This document concerns the Rieske domain-containing protein and a nanobody designed to bind it.

Target sequence (possibly one domain of the full protein): MPNWYKVAKISDLKIGEGKTVDIHGKPIALFNNGGTFQAIDNTCPHRGGSLGEGKLKENCVVCPLHQWTFNLETGQNIRNTAVKLNVYPTKIEGEEVWIEI

Starting nanobody, numbered sequentially along the chain: QVQLVESGGGLVQAGGSLRLSCAASGSVSSIYAYGWYRQAPGKERELVAAINRDDDDTYYADSVKGRFTISRDNAKNTVYLQMNSLKPEDTAVYYCAAMTLLSNKPYWGQGTQVTVSS

Predicted structure:
């Protein structure tokens, strides 16, 4: 059964920043993309780079290791759309950010 | 509910300036950040600039850094975009957005056209 997990305050993550959060051993990348919070799998499928430490660029995250780039809405790699990360629902409740897994 | 009304768009020559305004109404106490997005023909809507409501933390797209300045007046619930050194590639519909505690999706204005002629 999917559950909602409180992972951050809105104030903990500046606009344009990402971070890795852990939900029961599962690493999730969380981004403040222009005030919209988006969540995807943290581990880049290429060489295991941490996407929460990647750079945001135009609705995408750039992996810090080999610059594979993923769309935050679809989870798809922009050069090879057959490569896809899970995208997780998010919500804001009070001043807290929640992720459904 | 939050409502947003943009103004200040128009036709300008390259190298010129425009100032966009966006007034928010409704549940304005729920707003924690404002943004300006733009959409050029045949392109996806892109975030141009954003500003937090309660501090001066800002974001700018690389294509506008040094030329555009976002600001806000919380007493008027209004956000601004000062656009200097305009280029033809800045031509787009510009949308005001409010990020609120009510939804993880922005509230949007109707957009205002900016056209930069060479």
């Amino acid at each position: 059964m999917p559950n909602w997990y409180k992972v951050a305050k809105i104030s903990d993550l500046k606009i344009g920043e990402g971070k890795t959060v852990d939900i029961h051993g599962k690493p999730i990348a969380l981004f403040n993309n222009g005030g919209t919070f988006q969540a995807i799998d943290n581990t880049c499928p290429h060489r295991g780079g941490s996407l929460g430490e990647g750079k945001l660029k135009e609705n995408c995250v750039v992996c810090p290791l080999h610059q594979w780039t993923f769309n935050l809405e679809t989870g798809q790699n922009i050069r090879n759309t057959a490569v896809k990360l899970n995208v997780y629902p998010t919500k804001i409740e009070g001043e807290e950010v929640w992720i459904e897994i | 509910q939050v409502q947003l009304v943009e103004s200040g768009g128009g036709l300008v020559q390259a190298g010129g300036s425009l100032r966009l305004s966006c007034a928010a109404s409704g549940s304005v106490s729920s707003i924690y950040a404002y943004g300006w997005y733009r959409q050029a023909p045949g392109k996806e809507r892109e975030l141009v600039a954003a500003i937090n409501r309660d501090d001066d933390d800002t974001y700018y797209a690389d294509s506008v850094k040094g030329r555009f300045t976002i600001s806000r007046d919380n007493a008027k619930n209004t956000v601004y975009l000062q656009m200097n050194s305009l280029k033809p590639e800045d031509t787009a519909v510009y949308y005001c957005a409010a990020m609120t505690l009510l939804s993880n999706k922005p509230y949007w204005g109707q957009g205002t056209q900016v056209t930069v002629s060479s």

Every structure here is a computed model, and every statement about better or worse binding rests on computed interface scores, not on laboratory measurements.

### Mutant 1: Asn104Phe

Could Asn104Phe, a mutation in CDR3 of the starting design, weaken the interaction with the target?

Prediction: Yes, it likely weakens it. The starting design remains the incumbent, meaning the best design so far. In it, Asn104 hydrogen-bonds to the backbone of the target's Phe37 and also to the target's Thr90. Phenylalanine's side chain can form neither bond, which probably explains the loss. The model gives no reliable placement for the new ring, so any contacts it makes are unknown.

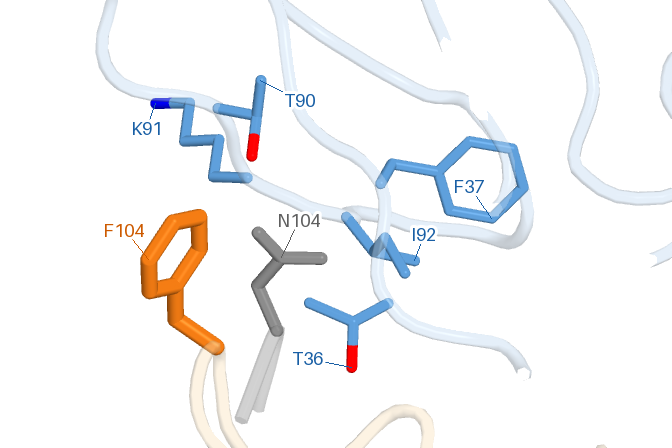
Asn104Phe, with the old side chain in gray, the new one in orange and the target's Thr36, Phe37, Thr90, Lys91 and Ile92 in blue. Throughout, dashed lines are the polar contacts of just the one model drawn; some don't hold up in repeat predictions, and the text doesn't count them.

### Mutant 2: Pro106Ser

Is Pro106Ser, also in CDR3, expected to be affinity-enhancing or affinity-reducing?

Prediction: Expected to be reducing. The incumbent stays. Pro106 sits at the edge of the interface, where it makes only slight contact with the target's Thr36. Serine is smaller and more polar, but its position is not modelled with confidence. So little contact is at stake that the contacts alone do not account for the result.

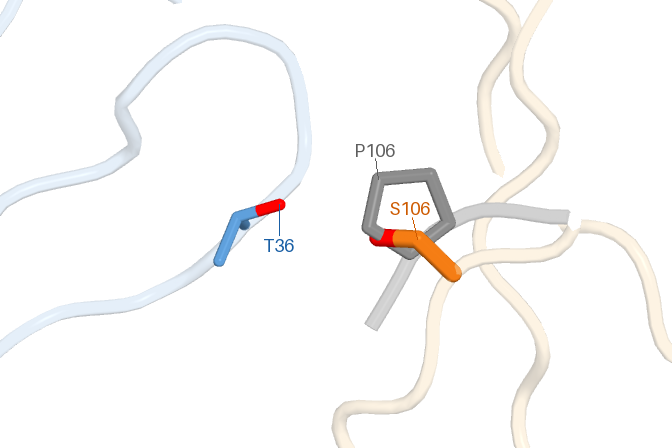
Pro106Ser, shown beside the target's Thr36.

### Mutant 3: Thr100Phe

Kindly let me know what you would expect Thr100Phe, another CDR3 mutation, to do to the strength of binding, if anything.

Prediction: Probably weaken it. The incumbent is kept. Thr100 is a small side chain that just grazes the target's Ile92. Phenylalanine is far bulkier and might have been hoped to cover more of that greasy surface, yet the model finds no dependable position for it. One possible reason is that this spot has little room for a large side chain.

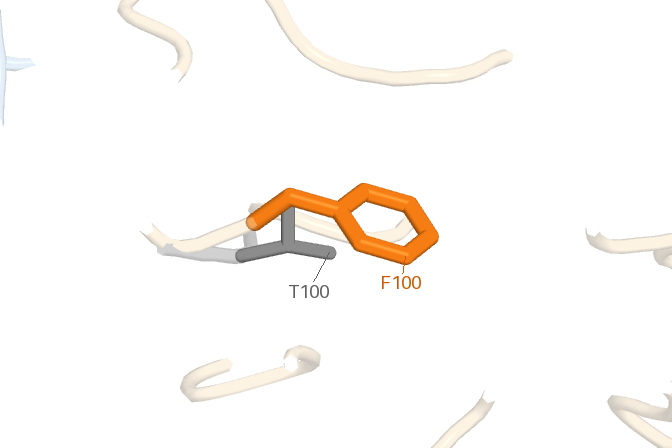
Thr100Phe, with no target residue close enough to be drawn.

### Mutant 4: Pro106Ile

Could Pro106Ile weaken the interaction with the target?

Prediction: Yes, it likely weakens it. The incumbent is unchanged. This mutation returns to the CDR3 proline that lightly meets the target's Thr36, this time with a larger, greasy replacement instead of a small polar one. Isoleucine's placement is uncertain too. Since serine and isoleucine both lose, greasiness alone does not seem to be what the position lacks, and the slight original contact leaves the cause open.

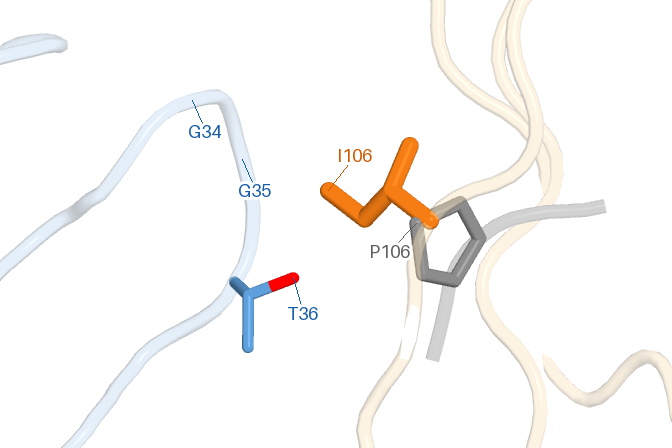
Pro106Ile, near the target's Gly34, Gly35 and Thr36.

### Mutant 5: Tyr32Asn + Thr100Arg

Is Tyr32Asn + Thr100Arg, pairing a CDR1 mutation with a CDR3 one, expected to be affinity-enhancing or affinity-reducing?

Prediction: Expected to be reducing. The incumbent holds. Its Tyr32 lies against the target's Ile10, Gly35, Phe37 and Ile92, and hydrogen-bonds to the backbone of Gly35. Asparagine has no aromatic ring to cover that greasy patch, which may contribute to the loss. Thr100, by contrast, has only a glancing contact with Ile92. Neither new side chain is placed confidently, and this pair cannot show which mutation does the harm.

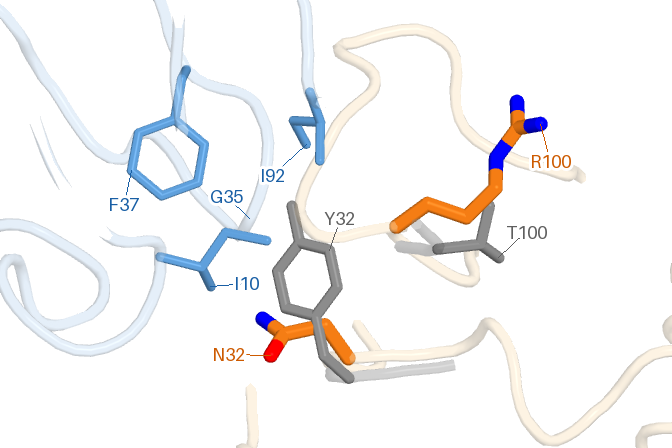
Tyr32Asn + Thr100Arg, laid onto the earlier design's pose, with the target's Ile10, Gly35, Phe37 and Ile92.

### Mutant 6: Met99Tyr

Kindly let me know what you would expect Met99Tyr, in CDR3, to do to the strength of binding, if anything.

Prediction: Probably weaken it. The incumbent stays in place. Met99 rests on the target's Gly34 and Gly35, two residues with no side chains of their own. Tyrosine is bulkier, and the model cannot settle where it goes. Its size may simply suit this close contact poorly.

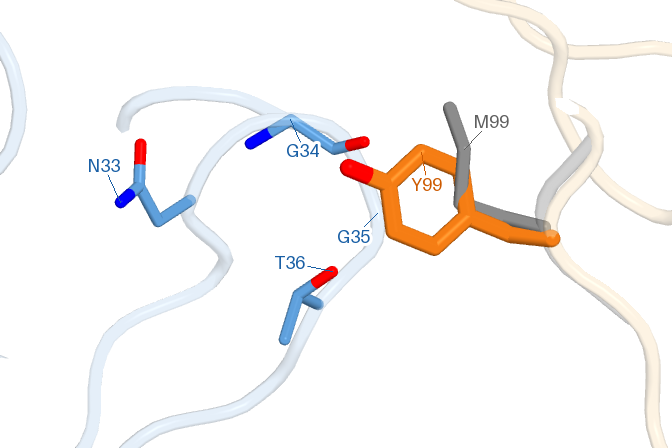
Met99Tyr, laid onto the earlier design's pose, with the target's Asn33, Gly34, Gly35 and Thr36.

### Mutant 7: Thr100Arg

Could Thr100Arg, now without any change at Tyr32, weaken the interaction with the target?

Prediction: Yes, it likely weakens it. The incumbent remains. This mutant shows that arginine at position 100 is enough on its own to lower the predicted binding, so the earlier pair says little about Tyr32Asn. Thr100 has only its faint contact with the target's Ile92 to lose, and arginine's pose is unclear. Like phenylalanine, arginine is much larger than threonine, so bulk is a plausible common problem.

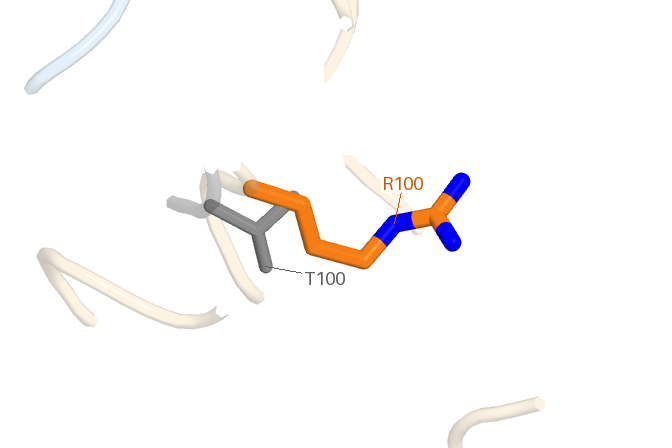
Thr100Arg, with no target residue close enough to be drawn.

### Mutant 8: Tyr59Leu + Pro106Met

Is Tyr59Leu + Pro106Met, joining CDR2 and CDR3 mutations, expected to be affinity-enhancing or affinity-reducing?

Prediction: Expected to be reducing. The incumbent carries on. Tyr59 packs against the target's Ile15 and Gly16, while Pro106 has its marginal contact with Thr36. Leucine is greasy but lacks tyrosine's aromatic ring, which may cost some of that packing. Neither replacement has a trustworthy position, and the two effects cannot be separated here.

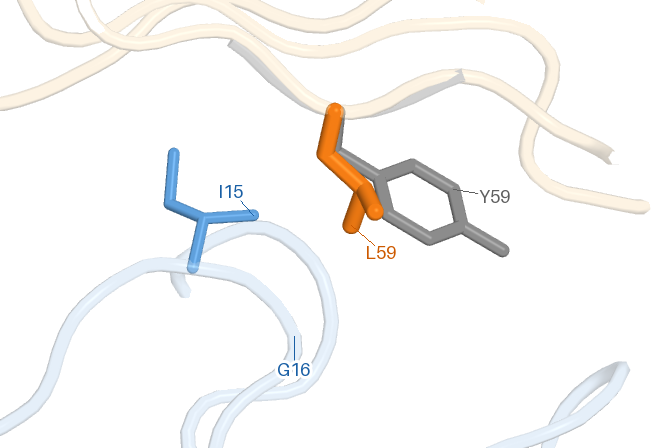
Tyr59Leu + Pro106Met, laid onto the earlier design's pose, with the target's Ile15 and Gly16.

### Mutant 9: Leu101Ile

Kindly let me know what you would expect Leu101Ile, in CDR3, to do to the strength of binding, if anything.

Prediction: Probably strengthen it. This mutant becomes the incumbent. Leu101 packs on the target's Glu95, whereas Ile101 only brushes Ile10, Ile92, Gly94 and Glu95. The clearer gain is elsewhere: the binder's Asn104 now packs on Phe37 and Ile92, although Tyr32 gives up its packing on Ile92. Leucine and isoleucine are alike in size and greasiness, so the benefit may come from this resettling more than from the new side chain itself.

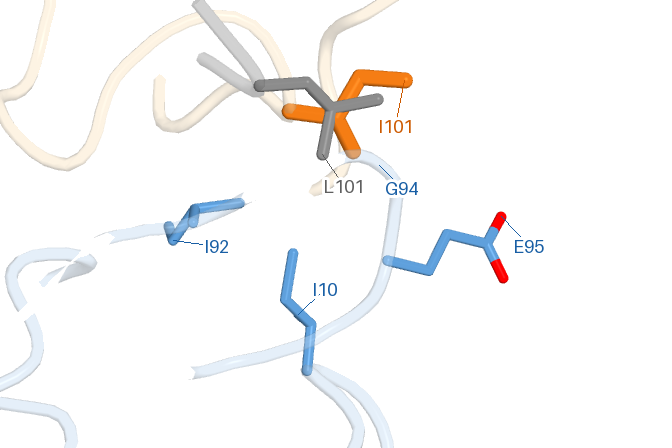
Leu101Ile, with the target's Ile10, Ile92, Gly94 and Glu95.

### Mutant 10: Tyr32Phe

Could Tyr32Phe, in CDR1, weaken the interaction with the target?

Prediction: Yes, it likely weakens it. The incumbent, with Ile101, is retained. Its Tyr32 packs on the target's Ile10 and hydrogen-bonds to the backbone of Gly35. Phe32 spreads over more of the target, touching Ile10, Gly35, Phe37 and Ile92, but it has no hydroxyl and the hydrogen bond goes. Asn104 also loses its packing on Phe37. The extra greasy contact apparently does not make up for these losses.

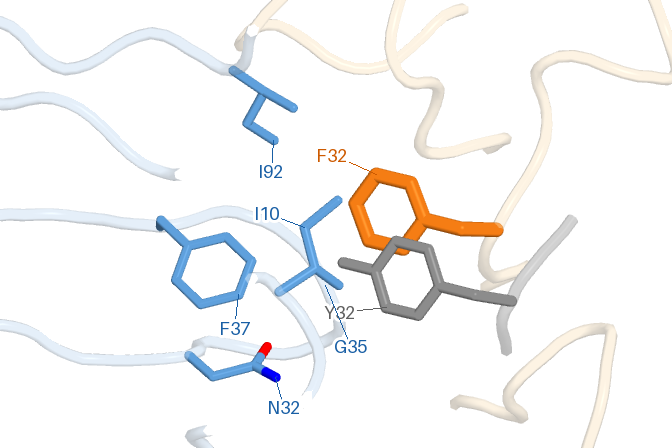
Tyr32Phe, with the target's Ile10, Asn32, Gly35, Phe37 and Ile92.

### Mutant 11: Asp57Gly

Is Asp57Gly, in CDR2, expected to be affinity-enhancing or affinity-reducing?

Prediction: Expected to be reducing. The incumbent stands. Its Asp57 packs on the target's Lys14 and forms a salt bridge with it, negative charge against positive. Glycine has no side chain to do either job, which likely explains the result, though the model is unsure of the local arrangement after the change.

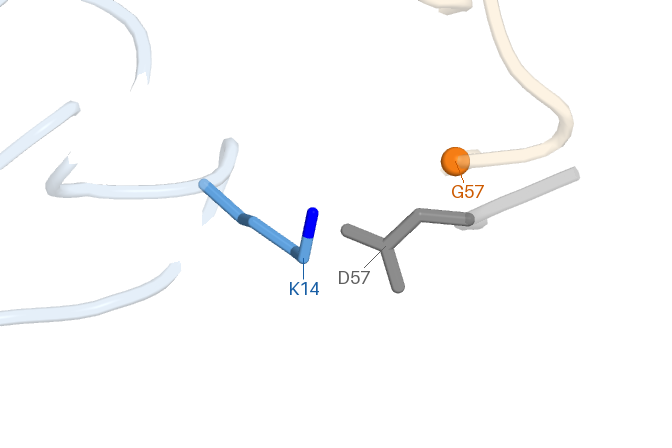
Asp57Gly, beside the target's Lys14.

### Mutant 12: Asp54Gly

Kindly let me know what you would expect Asp54Gly, also in CDR2, to do to the strength of binding, if anything.

Prediction: Probably nothing. The mutant comes out about level, so it is not carried forward. Asp54 has no lasting contact with the target, and neither does Gly54. The one recorded difference is that the binder's Tyr59 loses its packing on Gly16. With no direct contact to lose, a near-neutral result is reasonable.

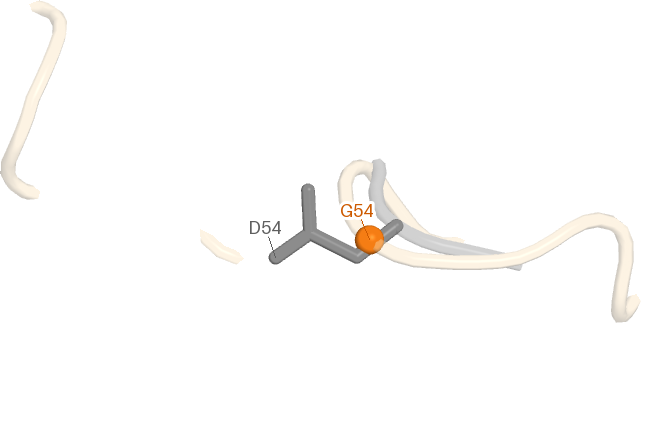
Asp54Gly, with no target residue close enough to be drawn.

### Mutant 13: Tyr59Ala

Could Tyr59Ala, in CDR2, weaken the interaction with the target?

Prediction: Yes, it likely weakens it, and by a large margin. The incumbent is kept. Its Tyr59 packs on the target's Gly16. Alanine removes nearly all of that side chain, including the aromatic ring, and the model offers no firm pose for what is left. The lost bulk is the likeliest reason for so large a drop.

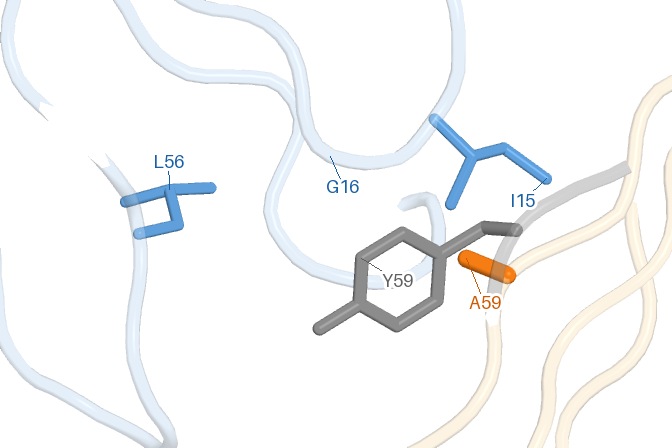
Tyr59Ala, with the target's Ile15, Gly16 and Leu56.

### Mutant 14: Asp57Gln

Is Asp57Gln expected to be affinity-enhancing or affinity-reducing?

Prediction: Expected to be reducing. The incumbent is untouched. Unlike glycine, glutamine still packs on the target's Lys14. It is neutral, however, so the salt bridge made by Asp57 disappears. That points to the negative charge, and not just the presence of a side chain, as part of what aspartate contributes.

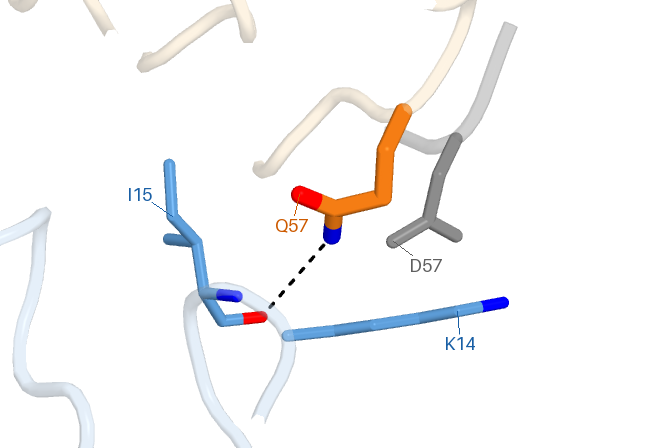
Asp57Gln, with the target's Lys14 and Ile15.

### Mutant 15: Ser103Arg

Kindly let me know what you would expect Ser103Arg, in CDR3, to do to the strength of binding, if anything.

Prediction: Probably strengthen it. This mutant is the new incumbent, adding Arg103 to Ile101. Ser103 barely meets the target's Ile92, and the much longer, positively charged arginine does no more. No new contact is recorded anywhere, so the contacts do not explain the gain.

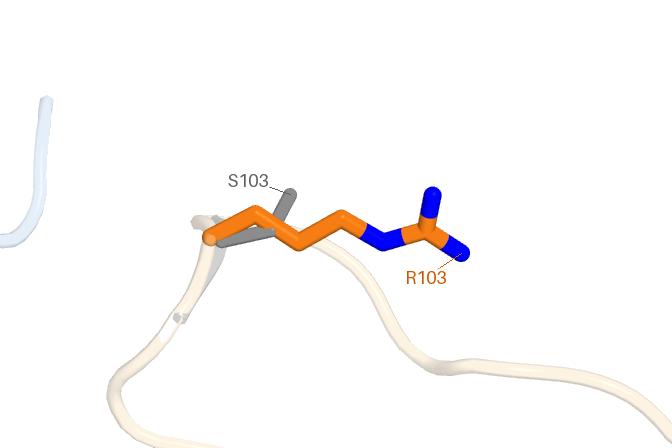
Ser103Arg, with no target residue close enough to be drawn.

### Mutant 16: Ala33Val

Could Ala33Val, in CDR1, weaken the interaction with the target?

Prediction: Unlikely; it should strengthen it. The mutant takes over as incumbent. Ala33 only skims the target's Ile15, while the larger, greasy Val33 packs on both Ile15 and Gly35, a likely source of the gain. Around it, Tyr32 now packs on Gly35 and hydrogen-bonds to its backbone, and Asp57 swaps its salt bridge with Lys14 for a hydrogen bond to the backbone of Ile15. There are costs: the binder's Tyr37 loses a hydrogen bond to the backbone of Gly34, and Met99 loses its packing on Ile15.

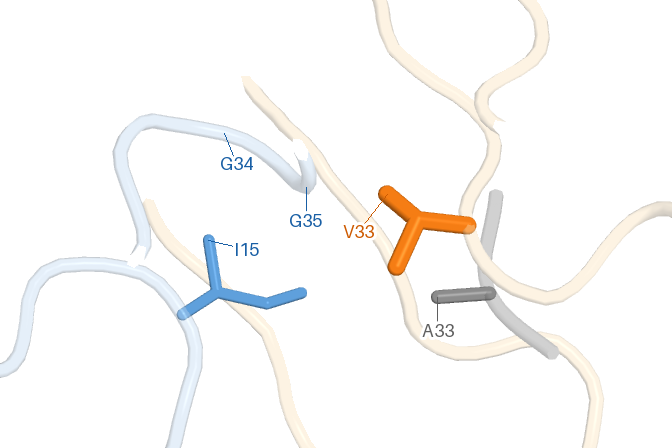
Ala33Val, with the target's Ile15, Gly34 and Gly35.

### Mutant 17: Tyr32His + Met99Val

Is Tyr32His + Met99Val, a CDR1 and CDR3 pair, expected to be affinity-enhancing or affinity-reducing?

Prediction: Expected to be enhancing. The pair is carried forward as the incumbent. His32 keeps the packing on the target's Ile10 and Gly35 and the hydrogen bond to Gly35's backbone, but gives up Phe37 and Ile92. Val99 still packs on Gly35, though no longer on Gly34, which Val33 now covers. The smaller side chains may fit together better here, but the two mutations are not tested apart, so neither can claim the gain.

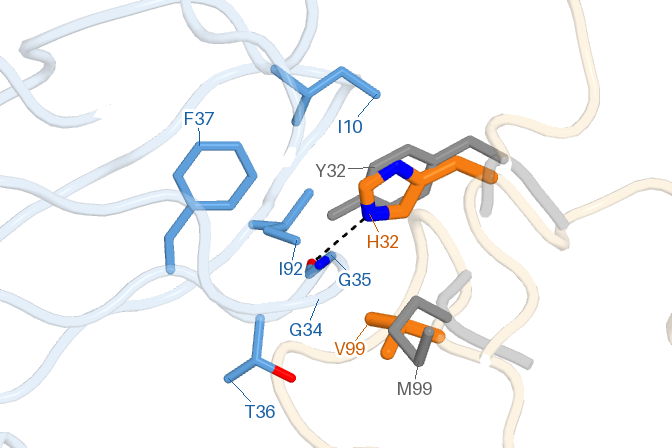
Tyr32His + Met99Val, with the target's Ile10, Gly34, Gly35, Thr36, Phe37 and Ile92.

### The final design

The last mutant is the best overall. It carries Tyr32His, Ala33Val, Met99Val, Leu101Ile and Ser103Arg, and its predicted binding is far better than the starting design's.

Final nanobody: QVQLVESGGGLVQAGGSLRLSCAASGSVSSIHVYGWYRQAPGKERELVAAINRDDDDTYYADSVKGRFTISRDNAKNTVYLQMNSLKPEDTAVYYCAAVTILRNKPYWGQGTQVTVSS

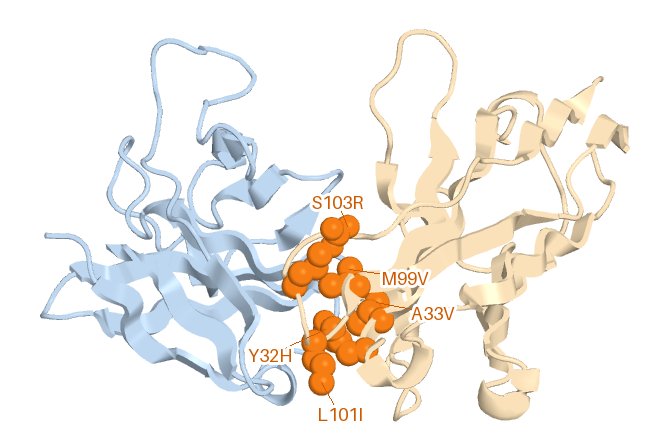
The whole final complex, with the target in pale blue, the binder in pale orange and the side chains that differ from the start as orange spheres.

### What this target wants from a binder

The predictions favor a binder that covers the target's greasy patches while keeping a few well-placed polar contacts.

In CDR1, position 32 seems to want a ring that can also hydrogen-bond to Gly35's backbone. Tyrosine does this and phenylalanine cannot; histidine does too, though it was tried only alongside Val99. Position 33 favors valine over alanine, for packing on Ile15 and its surroundings.

In CDR2, keep Tyr59: cutting it to alanine brings the largest predicted loss. Keep Asp57 as well, since both glycine and neutral glutamine lose, whether aspartate pairs with Lys14 or bonds to Ile15's backbone. Position 54 looks tolerant.

In CDR3, Asn104 is a polar anchor to Phe37's backbone and Thr90, and a greasy phenylalanine is a poor substitute. Position 99 lies against glycines and disfavors tyrosine; valine appears in a winning pair, so its own merit is unproven. Isoleucine is preferred to leucine at 101.

Avoid large side chains at position 100, where phenylalanine and arginine both lose. Arginine helps at 103, for reasons the contacts do not show, so its value depends on where it is placed. Leave Pro106 alone: serine and isoleucine each lose there, and methionine loses in a pair, despite the proline's slight contact with the target.